# Antibody Fv variants against a Thoeris anti-defense 2-like protein

The target is a Thoeris anti-defense 2-like domain-containing protein from Schitoviridae.

Target sequence: MNVEMAAEGQFEYALIKLKANLAMSRRGWNGENQFVYYVPANEYPAQTGIAQLAFPSNAVPYEGYFALKNAQGKVSVWVPSTGDLLADDWYEFDMAAYFQEQTALPSP

Starting Fv, with heavy (H:) and light (L:) chains each numbered sequentially: VH: QVQLVQSGAEVKKPGASVKVSCKAFGYSIISAYIHWVRQAPGQGLEWVGWIDPYDGNTNYAQKFQGRVTMTRDTSISTAYMELSRLRSDDTAVYYCARAIVNTRAYDIWGQGTMVTVSS VL: DIQMTQSPSSVSASVGDRVTIACRASESVGLRLNWYQQRPGKAPQLLIYAASFLGSGVPSRFSGSGSGTDFTLTINSLQPEDFATYYCQQSSKSTATFGGGTKLEIK

All structures and effects on binding are computed, not measured.

## H:V101Y

The first mutant replaces H:V101 in CDR-H3, whose contacts are unknown because the starting Fv cannot be placed reliably on the target. With H:V101Y, predicted binding weakens. The mutant's placement is also uncertain, so no contact explains the loss, and the start remains the parent sequence.

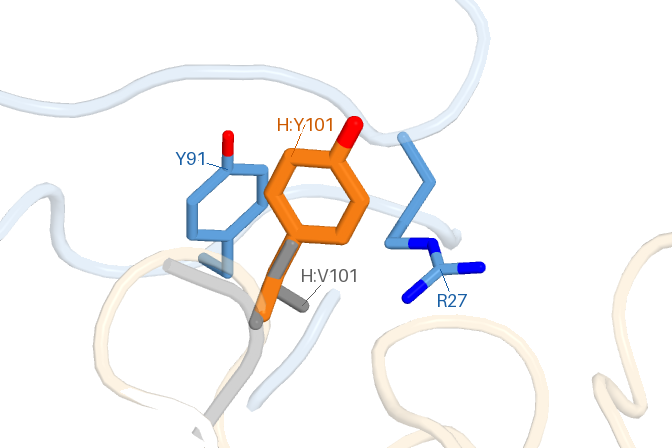
H:V101Y, with the old side chain in gray, the new one in orange, and target R27 and Y91 in blue. Throughout, dashed lines are the polar contacts of just the one model drawn; some don't hold up in repeat predictions, and the text doesn't count them.

## H:N102S

The neighboring H:N102 likewise has no assignable partners. H:N102S is likely a setback for predicted binding. Serine is shorter and lacks the amide, but the complex is too uncertain to show whether that matters. Asparagine stays.

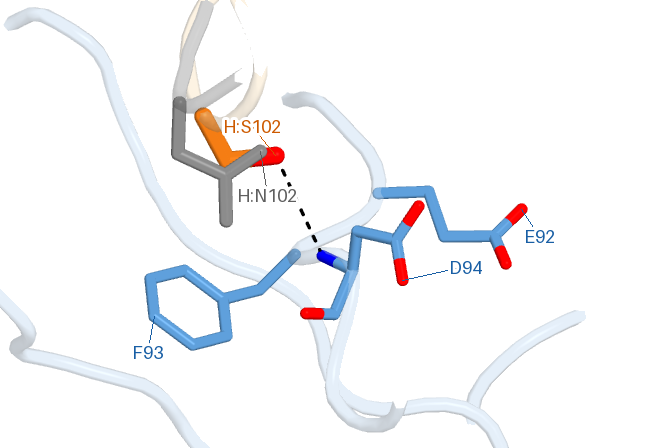
H:N102S with target E92, F93 and D94.

## H:G26L

H:G26 lies in CDR-H1, its contacts also undefined. H:G26L leaves the modelled hold on the target tighter than that of the parent sequence. The leucine only grazes target M5, A7 and E8, so the gain may come from restricting a flexible glycine backbone more than from packing. The swap is carried forward.

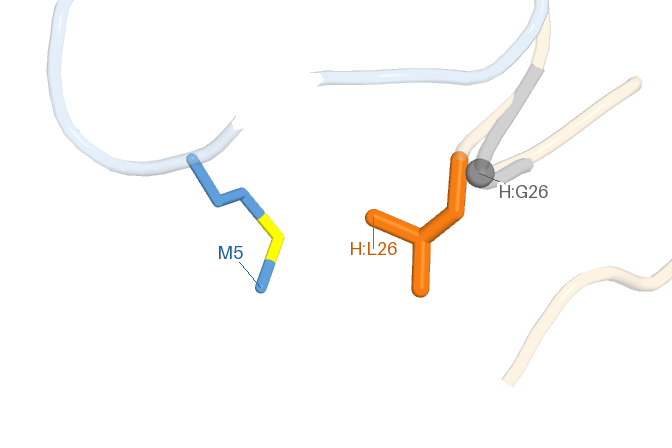
H:G26L with target M5.

## L:F53L

In CDR-L2, L:F53 rests against A96 and Q100 of a target helix. The L:F53L mutant is predicted to perform better than the parent sequence. Leucine contacts both residues and target A97, while L:S52 and the backbone of L:A50 gain hydrogen bonds to target Q100. L:R32 loses its contact with target E101. The smaller side chain plausibly lets the loop settle against the helix, and it is kept.

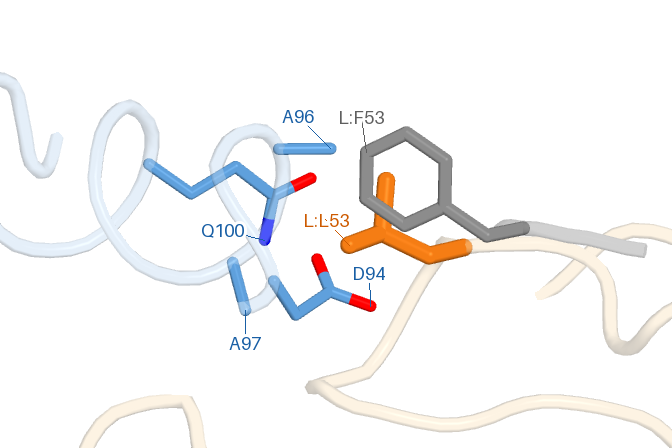
L:F53L with target D94, A96, A97 and Q100.

## H:S28N

H:S28 in CDR-H1 shares a backbone hydrogen bond with target E8, lies against target G9 and D88, and bonds to the D88 backbone. The computed effect of H:S28N is to reduce binding. Asparagine keeps the E8 bond and forms one to D88, but the packing and the bond to the D88 backbone disappear, as does the bond from L:A50 to target Q100. Serine probably fits better between these two target loops, and it stays.

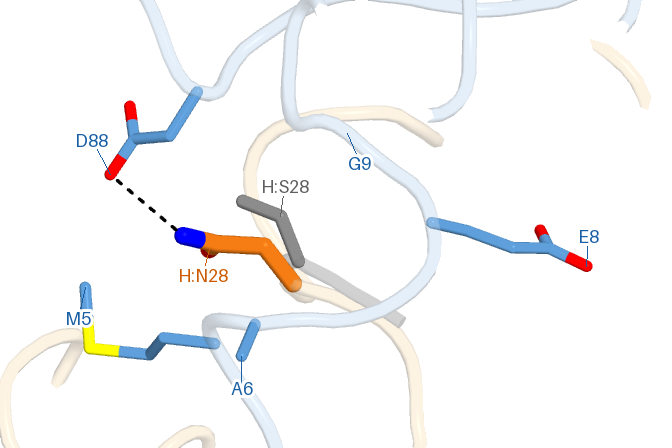
H:S28N with target M5, A6, E8, G9 and D88.

## H:V101I

In the current parent sequence, H:V101 sits against target R27 and Y91. H:V101I is predicted to be an equally effective binder. Isoleucine touches the same pair and is not adopted. Given the earlier tyrosine result, the site seems to accept a little extra aliphatic bulk more readily than a large ring.

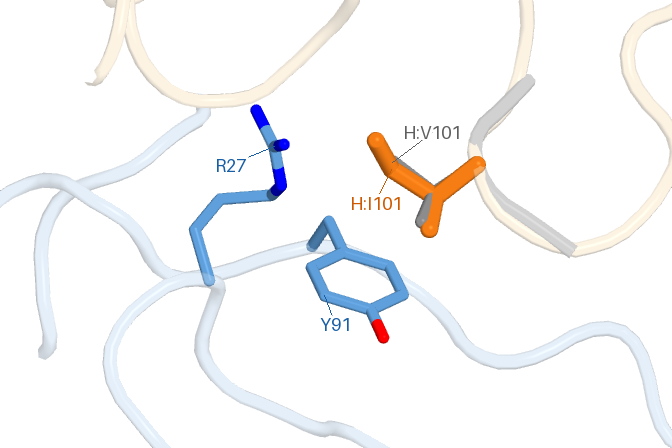
H:V101I with target R27 and Y91.

## H:N102M

H:N102 now contacts target F93 and D94 and hydrogen-bonds to the D94 backbone. With H:N102M, modelled binding weakens. Methionine keeps the packing and reaches target Y98, but loses the hydrogen bond. H:T103 also leaves target D94, and L:A50 loses its bond to target Q100. Since serine fares worse too, the position probably needs both the reach and the polarity of asparagine, which is retained.

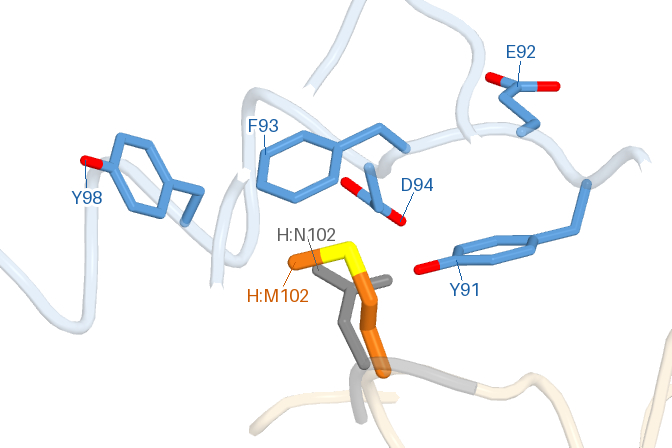
H:N102M with target Y91, E92, F93, D94 and Y98.

## H:L26M

In the parent sequence, H:L26 now forms a backbone-to-backbone hydrogen bond with target E8. H:L26M is likely a wash for predicted affinity. Methionine lacks that bond and leans on target M5 instead, consistent with the absence of glycine mattering more than any one contact. Leucine stays.

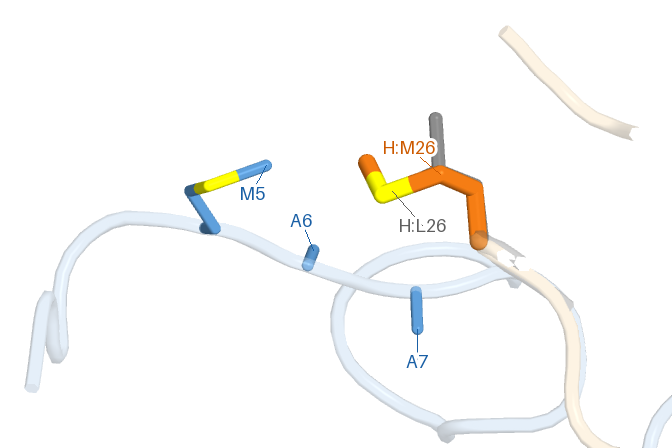
H:L26M with target M5, A6 and A7.

## H:A32Q

H:A32 in CDR-H1 makes only glancing contact with target R27. H:A32Q leaves the predicted hold on the target as it was. Glutamine brushes target R27 and Y91 without forming a hydrogen bond, which is probably too little to matter. The parent sequence is unchanged.

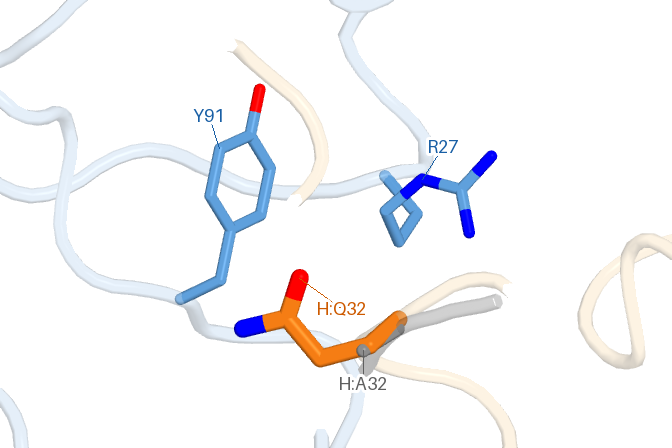
H:A32Q with target R27 and Y91.

## H:I100H

H:I100 in CDR-H3 has no consistent partner on the target. The H:I100H mutant outperforms the parent sequence in the predictions. Histidine hydrogen-bonds to the backbone of E92 in a target strand. This bond, which an aliphatic side chain cannot make, is the likely source of the gain, and the swap is carried forward.

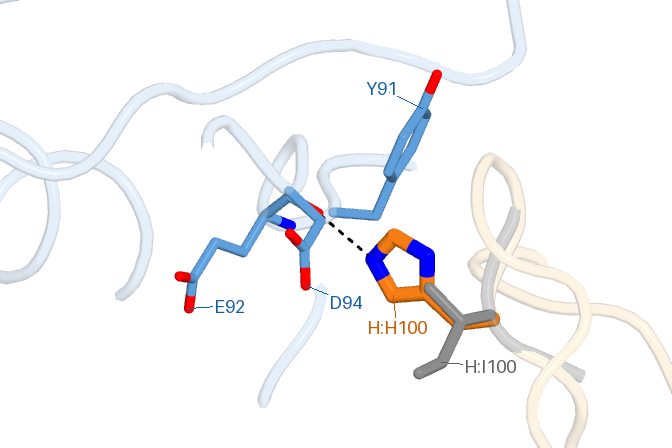
H:I100H with target Y91, E92 and D94.

## L:L53F

This swap restores phenylalanine where L:L53 touches target A96, A97 and Q100. Its expected effect is to reduce binding. The ring contacts the same three residues, but the L:A50 backbone bond to target Q100 is lost. Leucine's advantage therefore seems to lie in permitting that bond more than in reaching A97, and leucine is retained.

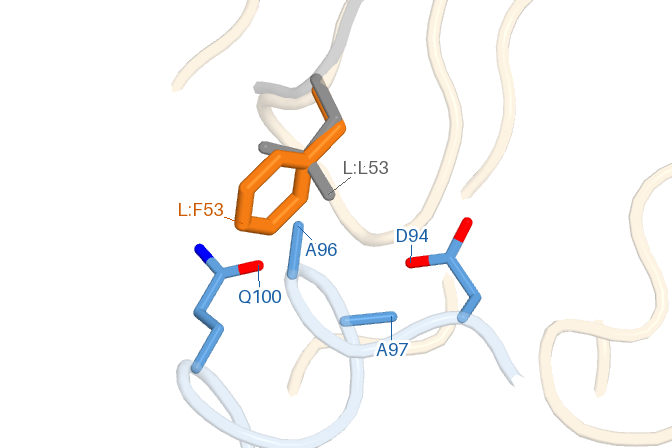
L:L53F with target D94, A96, A97 and Q100.

## L:Y49R

The framework residue L:Y49 lies against target D94 and hydrogen-bonds to it. As a variant of the parent sequence, L:Y49R is predicted to be a stronger binder. Arginine forms a salt bridge with D94, and its positive charge probably suits the carboxylate better than a neutral hydroxyl does. This mutant becomes the parent sequence.

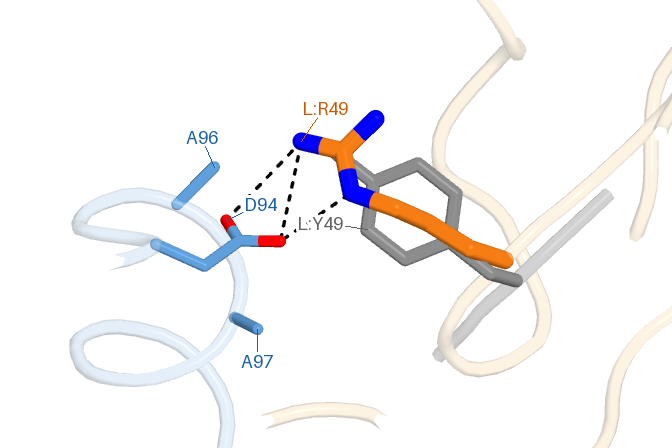
L:Y49R with target D94, A96 and A97.

## H:I30R

H:I30 in CDR-H1 contacts target D88 and D89, and its backbone hydrogen-bonds to target R27. With H:I30R, computed binding holds steady. Arginine lies along D88 and forms a salt bridge with it, but the D89 contact and the R27 bond are absent. The gain and losses may cancel, and isoleucine stays.

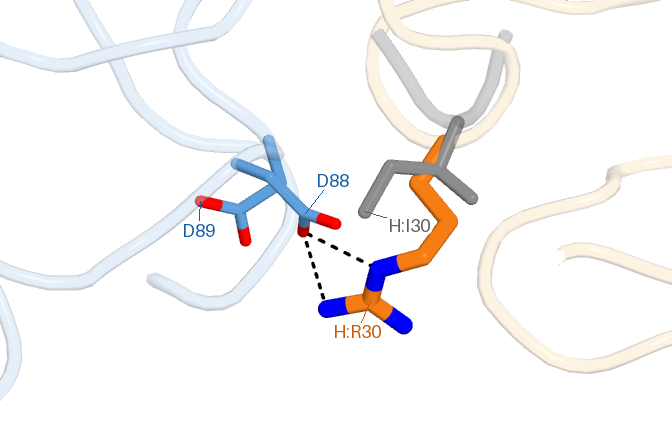
H:I30R with target D88 and D89.

## H:D52W

H:D52 in CDR-H2 forms a salt bridge with target R27. H:D52W is likely a major setback, with far weaker predicted binding. Tryptophan rests against R27 without pairing its charge, H:I30 loses its backbone bond to R27, and H:N102 no longer packs against target D94. New contacts of H:S28, H:H100 and L:R49 with target G9, Y91 and D94, respectively, do not compensate. Both the lost charge and the added bulk may be responsible, and aspartate is retained.

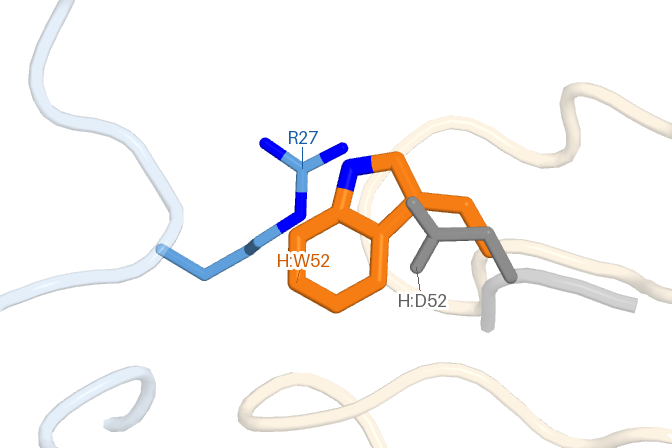
H:D52W with target R27.

## H:L26F

This swap places a ring at H:L26, whose backbone bonds to that of target E8. H:L26F leaves the modelled hold on the target about the same. Phenylalanine only skims target A7 and E8, while L:L31 gains a contact with target E101. The similar results for leucine, methionine and phenylalanine again suggest an effect on loop shape. The swap is not adopted.

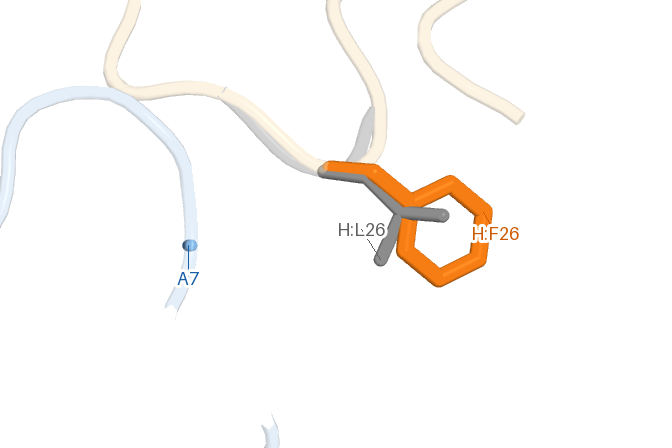
H:L26F with target A7.

## H:G26L/H:I100H/L:Y49R/L:F53L

The best design of the series combines these four swaps. It is predicted to bind far better than the start, and its interface is modelled with confidence.

Final sequence: VH: QVQLVQSGAEVKKPGASVKVSCKAFLYSIISAYIHWVRQAPGQGLEWVGWIDPYDGNTNYAQKFQGRVTMTRDTSISTAYMELSRLRSDDTAVYYCARAHVNTRAYDIWGQGTMVTVSS VL: DIQMTQSPSSVSASVGDRVTIACRASESVGLRLNWYQQRPGKAPQLLIRAASLLGSGVPSRFSGSGSGTDFTLTINSLQPEDFATYYCQQSSKSTATFGGGTKLEIK

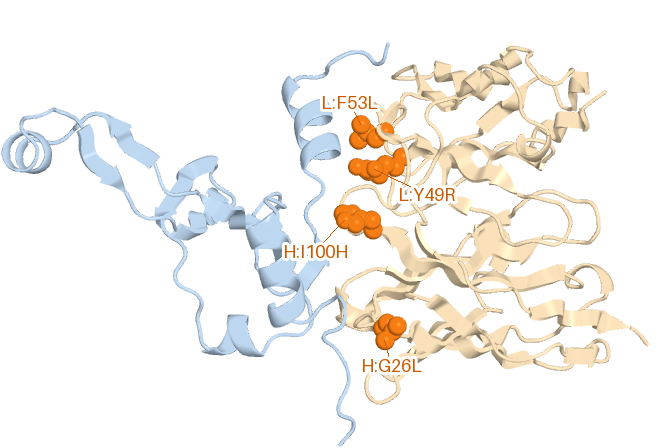
The final complex, with the target in pale blue, the binder in pale orange and the side chains that differ from the start as orange spheres.

The predictions favor a binder that pairs the charges on the target's loops: H:D52 with target R27, L:R49 with target D94 and, though it is not varied here, H:R98 with target E8. They also favor polar side chains that reach the target's backbone, namely H:S28 at D88, H:H100 at E92 and H:N102 at D94.

Modest aliphatic residues suit the packing sites, with valine or isoleucine at H:101 against target R27 and Y91. Leucine at L:53 meets the target helix and appears to leave room for L:A50 to bond to target Q100. At H:26, leucine, methionine and phenylalanine serve about equally.

The predictions disfavor glycine at H:26, the aromatic rings tried at H:101 and L:53, asparagine at H:28, and serine or methionine at H:102. Above all, they disfavor trading the H:D52 salt bridge for a bulky, uncharged ring.